# An antibody interface with glycine cleavage system H protein

The target is glycine cleavage system H protein from Candidatus Limadaptatus. Its site combines glutamate-rich strands, a loop and nearby helical residues.

Target sequence: MKKYTKTHEWTKAEDGVLYVGISRHAVHELGDIVYVELPEVGADVTAGAPACEIESVKAVAEVNSPVTGSVCKVNDALEGSPELLVGDPDAWIFAVQPSEAAEGLMTEEEYLAYLG

Starting antibody Fv: VH: DVQLQESGPSLVKPSQTLSLTCSVTGDSITEKSWSWIRKFPGNRLEYMGYVSYKGDPYYNPSLKSRISITRDTSKNQYYLDLNSVTTEDTATYYCANRHLYYWGQGTLVTVSA VL: DIVLTQSPATLSVTPGNSVSLSCRASQSVRKKLHWYQQKSHESPRLLIKYASRRDSGIPSRFRGRGRGTRFRLSINSVETEDFGMYFCQQSRSQPYTFGGGTKLEIK

Predicted starting complex, target first:
Amino acid sequence: MKKYTKTHEWTKAEDGVLYVGISRHAVHELGDIVYVELPEVGADVTAGAPACEIESVKAVAEVNSPVTGSVCKVNDALEGSPELLVGDPDAWIFAVQPSEAAEGLMTEEEYLAYLG
Amino acid sequence: DVQLQESGPSLVKPSQTLSLTCSVTGDSITEKSWSWIRKFPGNRLEYMGYVSYKGDPYYNPSLKSRISITRDTSKNQYYLDLNSVTTEDTATYYCANRHLYYWGQGTLVTVSA
Amino acid sequence: DIVLTQSPATLSVTPGNSVSLSCRASQSVRKKLHWYQQKSHESPRLLIKYASRRDSGIPSRFRGRGRGTRFRLSINSVETEDFGMYFCQQSRSQPYTFGGGTKLEIK
Repeated sequence: MKKYTKTHEWTKAEDGVLYVGISRHAVHELGDIVYVELPEVGADVTAGAPACEIESVKAVAEVNSPVTGSVCKVNDALEGSPELLVGDPDAWIFAVQPSEAAEGLMTEEEYLAYLG
Repeated sequence: DVQLQESGPSLVKPSQTLSLTCSVTGDSITEKSWSWIRKFPGNRLEYMGYVSYKGDPYYNPSLKSRISITRDTSKNQYYLDLNSVTTEDTATYYCANRHLYYWGQGTLVTVSA
Repeated sequence: DIVLTQSPATLSVTPGNSVSLSCRASQSVRKKLHWYQQKSHESPRLLIKYASRRDSGIPSRFRGRGRGTRFRLSINSVETEDFGMYFCQQSRSQPYTFGGGTKLEIK
């Protein structure tokens, strides 16, 4: 089950790691995606701080990590096919091995209410 | 397909304002950000700035006091105004999308008395 | 501003031979380095985006490599339509900047 940040990232726990993507709302606001700058595997990330960025036809946007830990996987398919973020609601960007419990995340229902 | 076309005068006198139009077809200018670039004699390219999909401009600091980039969404056009030109502003001016993937044909503007 | 230095300024080659063009950045641009071709009386044409990704329709004889501050564009078995100017451009930080260009000409 996905949990959401106020900056429009989602996270989903599987097999002890947290997969991170961007919400359908964020995808809609960005438009066509032309480049994803993936984080390095092994990089440290901090909850609420930028972990990587996405370039769209409209703008450059930062992707914040929803959790503190280290990057253990990246979705290499996005280097060649950044449009997968638009076409696949389950497309993830990177996965984090958490070093702290994730805090302040919204359920999908809370996130939809937050969007208005 | 998106197409960009520059238009405006080919000759401008020193101290005047150089004004160019980029007409965009095949897409709405409110969906993307749009750039101006110029190429001087001698093959030097300079990125001049952009107007964002929200209508907010960015200007190269080297031009900030002289440059204005605006748009008219009802005409699907965006514009370059460069004030107080000198002969050193003689260049071919291009419009392009923000990422510079596709460019207009370019228009040569000569600044001469 | 990030300065991009291209070398050589001019490169003379017999068709069928291979060439390599250099672009060096004054500070890291990561992979945000792009290559353009410009022939006489034409607009710049994107060849390589993000250091190594050929744009749609670009022949495989064009290859880009590099990261950080050092980048190369290779053209294997140069064809007659390849002659013209080549520019690198960085998009790591505003303002975007271009290299001074390399002229590829027939030997």

The target offers acidic E37, E53, E55 and E79, packing surfaces at V34, Y35 and V57, and a positive charge at K58. Antibody residues are marked HC (heavy chain) or LC (light chain); unmarked residues are the target's. Numbering is sequential along each chain.

All structures and binding outcomes here are computed predictions, not measurements.

## The acidic strands and their surroundings

Only changes that improve binding are worth keeping. Does HC K32L with LC R30P and LC K32Q qualify?

Prediction: It doesn't; binding falls far below that of the start, which remains the current lead. The candidate cannot be placed reliably. Losing the salt bridges from LC R30 to E37 and from LC K32 to E37, E53 and E55 may contribute.

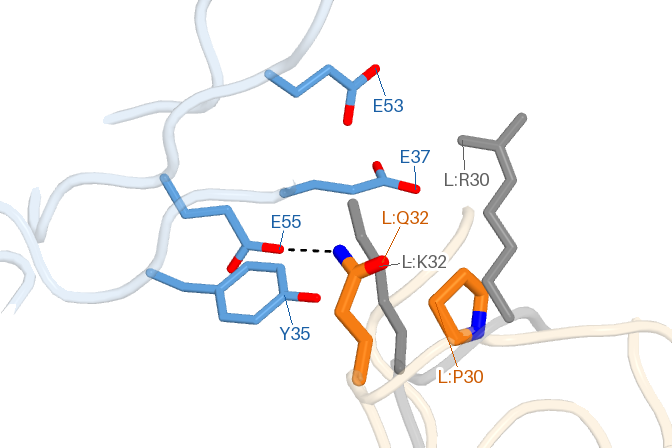
LC K32Q and LC R30P near Y35, E37, E53 and E55, with old side chains gray, new ones orange and target residues blue. Only one of the repeated predictions is pictured each time, with dashes for its possible hydrogen bonds; the discussion ignores those that don't recur across predictions.

If we swap in HC K54L, HC D56S and LC R92K, does the antibody hold on differently?

Prediction: Yes, its hold weakens. None of the original residues makes a steady target contact and the new pose is uncertain, so contacts don't explain this.

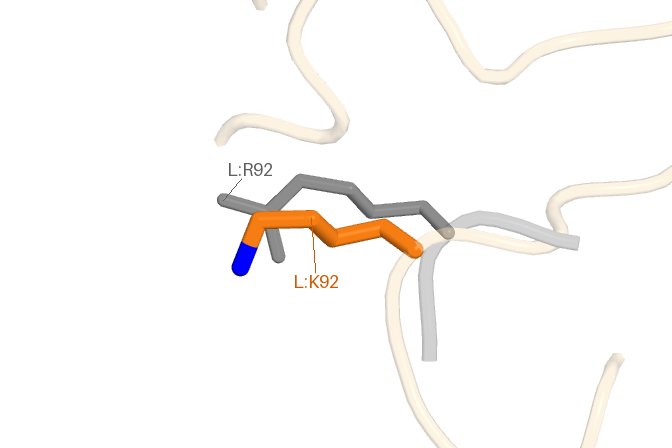
LC R92K, with no target residue close enough to draw.

True or false: HC H99L with LC R30N and LC K31L binds less tightly than the current lead.

Prediction: False; it binds more tightly and becomes the current lead. HC L99 gives up histidine's hydrogen bond to E55 but packs against V34, E55 and V57. LC N30 replaces a salt bridge to E37 with a hydrogen bond, and LC L31 trades an E79 salt bridge for contact with Y35.

Elsewhere, HC R98 gains an E55 salt bridge and a hydrogen bond to the S56 backbone, while LC Y50 stops packing against E55 and LC R67 loses its bridge to E40. The leucines plausibly suit the nonpolar surfaces, though no change is isolated.

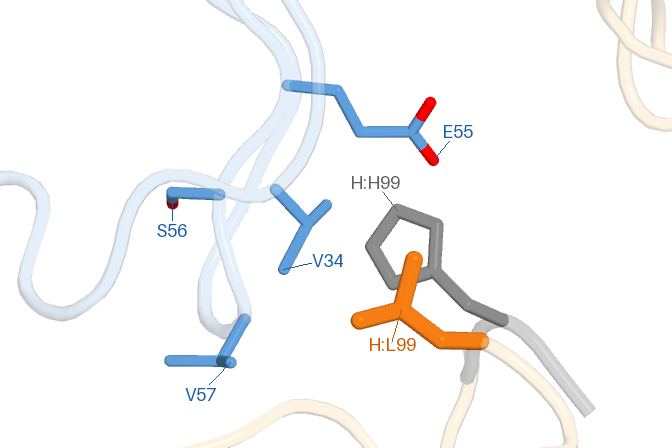
HC H99L beside V34, E55, S56 and V57.

## Around E55 and K58

True or false: HC R98D, HC L99A and LC Y50I together cost some binding.

Prediction: True, much is lost, and no dependable pose emerges. Aspartate may repel E55, alanine offers less packing surface, and isoleucine cannot make tyrosine's hydrogen bond to E55.

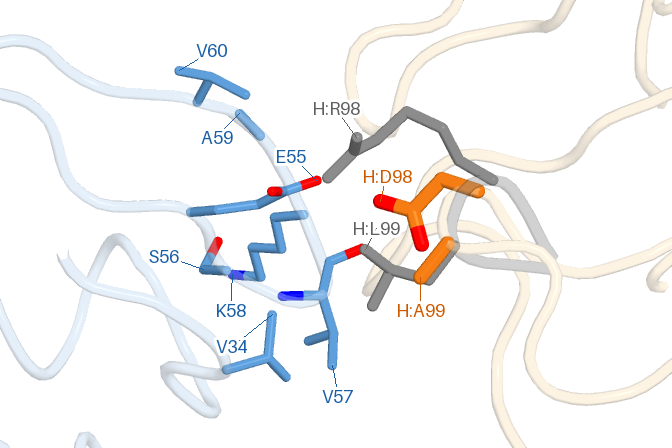
HC R98D and HC L99A laid onto the earlier pose, near V34, E55 and V57.

Is HC Y53F with HC R98K and LC L31D better, worse or equivalent?

Prediction: A far worse binder, with uncertain placement. In the current lead these positions meet K58, E55 and Y35 respectively. Putting aspartate near an acidic surface is one possible cause.

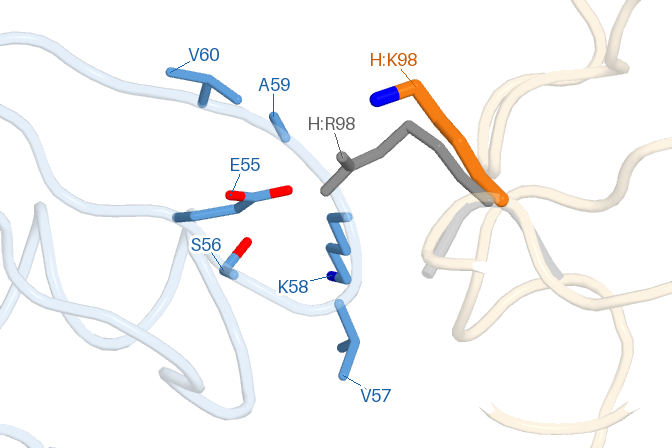
HC R98K beside target residues E55 through V60.

Does HC T30V with LC R92P and LC Y96W earn a place by improving binding?

Prediction: It doesn't; binding drops sharply, leaving the pose unresolved. HC T30 and LC Y96 only graze the target, but LC R92 forms a salt bridge with E37 in the current lead. Proline removes that charge and may distort the loop.

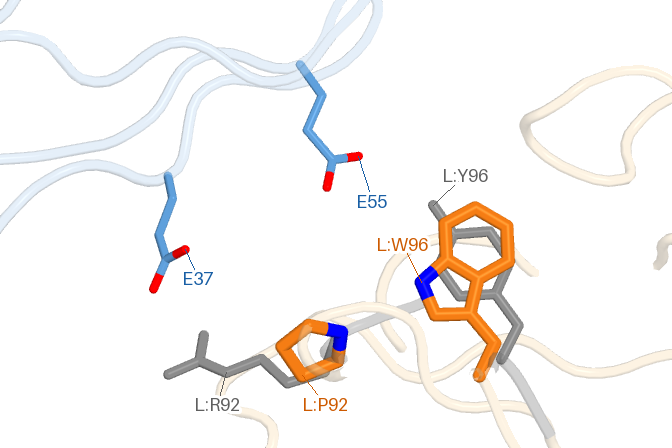
LC R92P and LC Y96W near E37 and E55.

Does swapping in HC E31Y alone alter the antibody's hold?

Prediction: Yes, it holds far less well. No reliable pose shows where tyrosine goes, but it cannot keep glutamate's salt bridge to K58, suggesting that this charge pair matters.

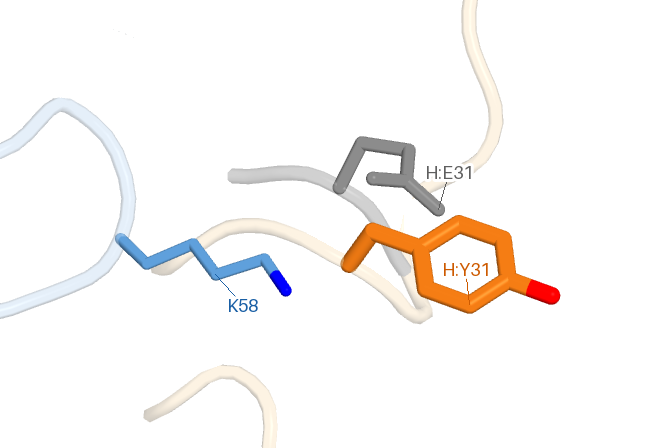
HC E31Y beside K58.

## The V34 and Y35 surface and its neighbors

True or false: LC K32Q with LC Y50V and LC Y96Q binds less tightly than the current lead.

Prediction: True, it binds less tightly. LC Q32 still meets Y35, but a hydrogen bond to E55 replaces the salt bridges to E37, E53 and E55. LC V50 keeps Y35 while losing V34 and the E55 hydrogen bond, and LC Q96 makes no steady contact. Lost charge and lost packing could both contribute.

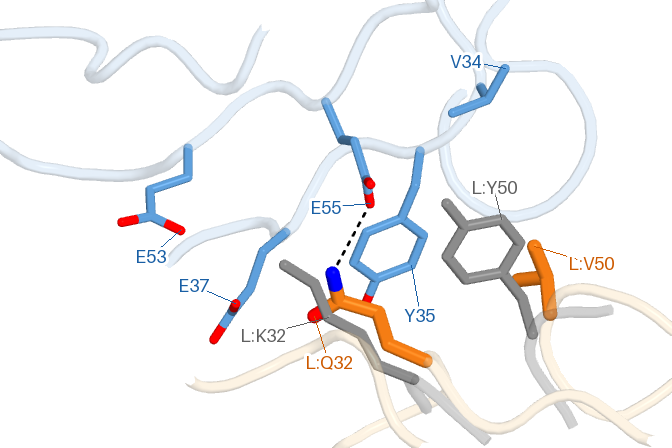
LC K32Q and LC Y50V near V34, Y35, E37, E53 and E55.

True or false: LC Y50D alone costs some binding.

Prediction: True, the loss is large, and the pose is uncertain. Tyrosine lies against V34 and Y35 and hydrogen-bonds to E55. Aspartate lacks the ring and probably repels that glutamate.

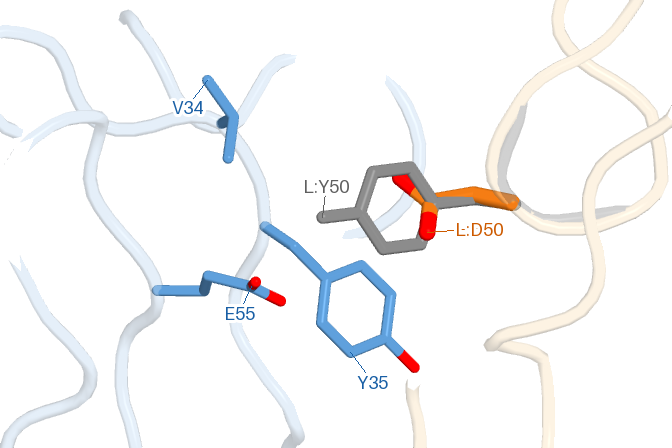
LC Y50D laid onto the earlier pose, near V34, Y35 and E55.

Evaluate HC R98F: better binder, worse binder or equivalent?

Prediction: Equivalent, so the current lead stays. Phenylalanine gives up the bonds to E55 and S56 and rests against K58, A59 and V60. HC S33 and LC K32 gain packing, while HC L99 loses E55. The new packing seems to offset the lost polar contacts.

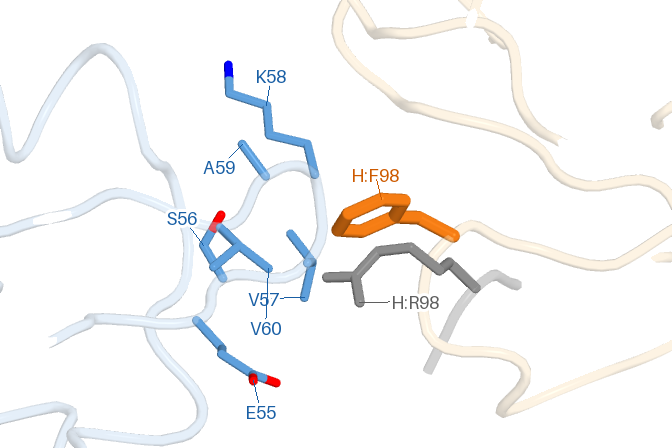
HC R98F beside target residues E55 through V60.

Does HC K32N with HC Y101G and LC N30H qualify as an improvement?

Prediction: It doesn't; binding is about flat. HC N32 only brushes V57, where lysine packs, and HC G101 loses a faint V34 contact. LC H30 keeps the E37 hydrogen bond and adds packing. These differences may be minor, or may cancel.

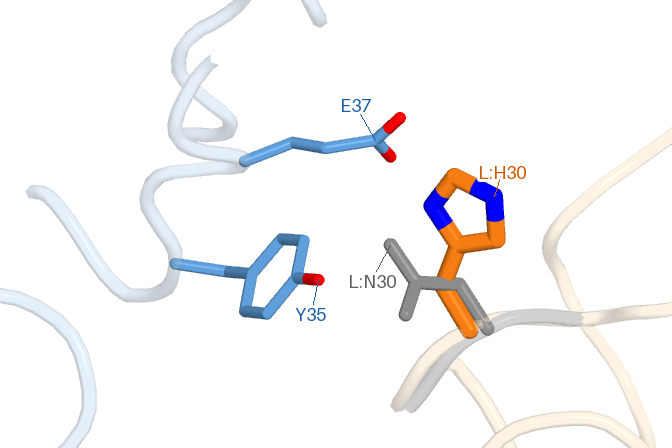
LC N30H near Y35 and E37.

With HC L99M, HC Y101V and LC N30Y, does the antibody hold on differently?

Prediction: Yes, its hold loosens. HC M99 keeps V34 and V57 but loses E55, and HC V101 has no steady contact. LC Y30 lies against E37 without asparagine's hydrogen bond. The loss at either glutamate might be responsible.

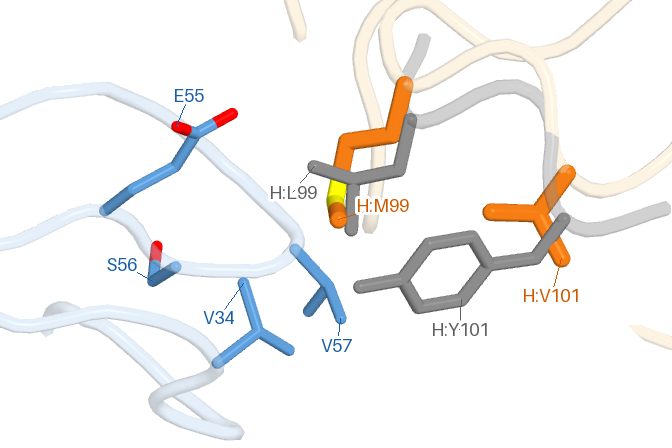
HC L99M and HC Y101V near V34, E55, S56 and V57.

True or false: HC S33D with LC Y50H and LC R53L binds less tightly than the current lead.

Prediction: True, binding is weaker. HC D33 still hydrogen-bonds to the K58 backbone, and LC H50 keeps Y35 and E55. However, V34 loses its packing with LC Y50 and HC L99 and its backbone hydrogen bond from LC R53. HC R98 also loses its bonds to E55 and S56. New packing at E37, A59 and V60 apparently cannot compensate.

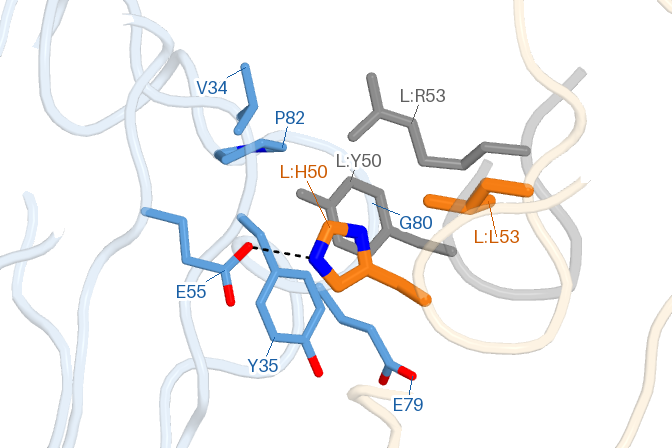
LC Y50H and LC R53L near V34, Y35, E55 and E79.

True or false: HC S33Q, LC L31R and LC Y96F together cost some binding.

Prediction: True, binding is reduced. LC R31 still meets Y35, and LC F96 loses only a glancing E55 contact. Likelier causes are that HC Q33 loses serine's hydrogen bond to the K58 backbone and HC L99 comes off V57.

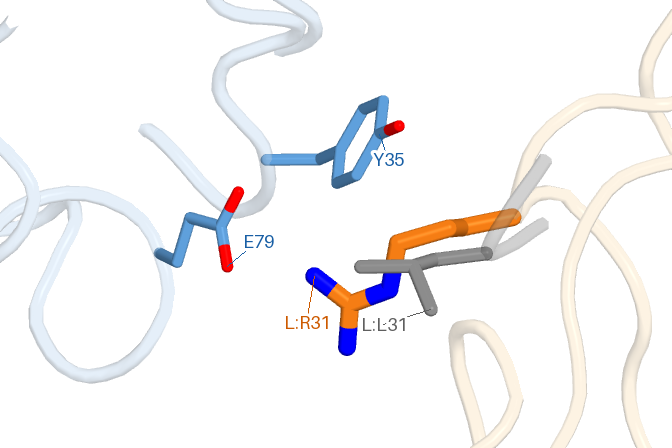
LC L31R near Y35 and E79.

Is HC E31Y with HC L99H and LC Y50V better, worse or equivalent?

Prediction: A far worse binder, without a trustworthy pose. The changes remove the K58 salt bridge and replace side chains covering V34 and E55. HC E31Y is very costly alone and could account for the drop.

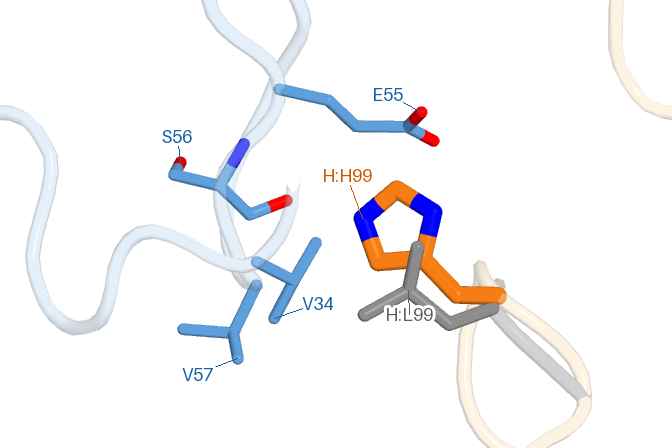
HC L99H laid onto the earlier pose, near V34, E55, S56 and V57.

## Light-chain loops facing the glutamates

Does LC K32R alone qualify as an improvement?

Prediction: It qualifies; binding goes up, making this the current lead. Arginine keeps the Y35 packing and the salt bridges to E37 and E53, though not E55. LC N30 and LC R92 gain packing against E37. Arginine's longer reach and broader charged group may improve the fit there.

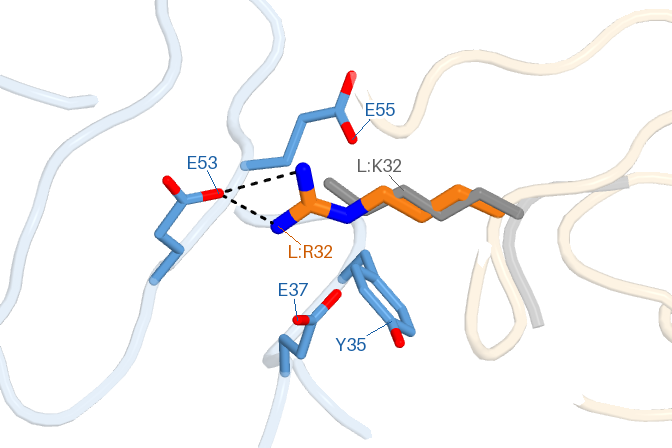
LC K32R near Y35, E37, E53 and E55.

If we add HC Y101A, LC S91R and LC Q94E, does the hold change?

Prediction: Yes, it holds on better and becomes the current lead. HC A101 loses a faint V34 contact, LC R91 grazes E55 as serine does, and LC E94, like glutamine, has no steady contact. Direct contacts don't explain the gain. HC R98 and LC Y50 now pack against E55, so the effect may be indirect.

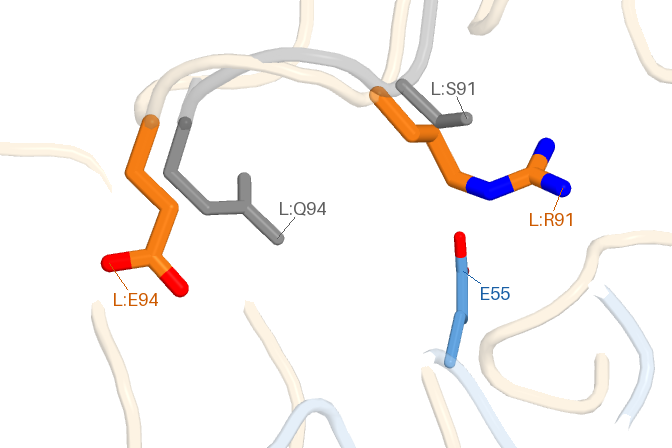
LC S91R and LC Q94E near E55.

## The whole interface

The best design, predicted to bind far better than the start, carries HC H99L, HC Y101A, LC R30N, LC K31L, LC K32R, LC S91R and LC Q94E. Its interface is modelled with confidence.

Final sequence: VH: DVQLQESGPSLVKPSQTLSLTCSVTGDSITEKSWSWIRKFPGNRLEYMGYVSYKGDPYYNPSLKSRISITRDTSKNQYYLDLNSVTTEDTATYYCANRLLAYWGQGTLVTVSA VL: DIVLTQSPATLSVTPGNSVSLSCRASQSVNLRLHWYQQKSHESPRLLIKYASRRDSGIPSRFRGRGRGTRFRLSINSVETEDFGMYFCQQRRSEPYTFGGGTKLEIK

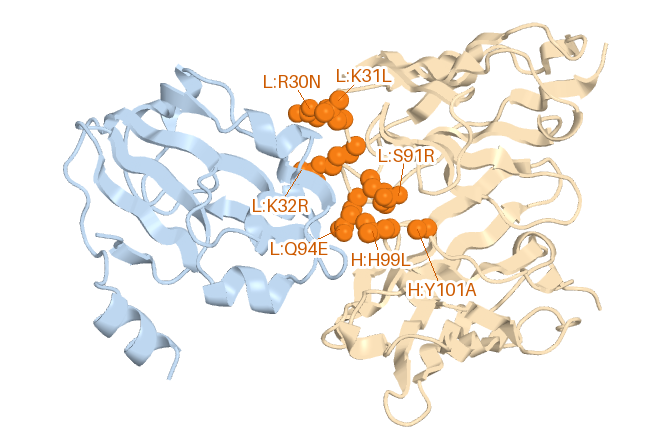
The final complex, with the target pale blue, the antibody pale orange and side chains that differ from the start as orange spheres.

The predictions favor complementary charges around a well-packed center. That means arginine at LC 32 for E37 and E53, a positive partner for E37 at LC 92, and glutamate at HC 31 for K58. Tyrosine at LC 50 covers V34 and Y35 while hydrogen-bonding to E55. Leucines at HC 99 and LC 31 and serine at HC 33 also appear suitable, though that evidence comes from combined changes. HC 98 accepts either arginine's polar contacts or phenylalanine's packing.

The clearest things to avoid are aspartate at LC 50 and tyrosine at HC 31. Candidates that neutralize LC 32 or strip packing from V34 are also predicted to bind less well.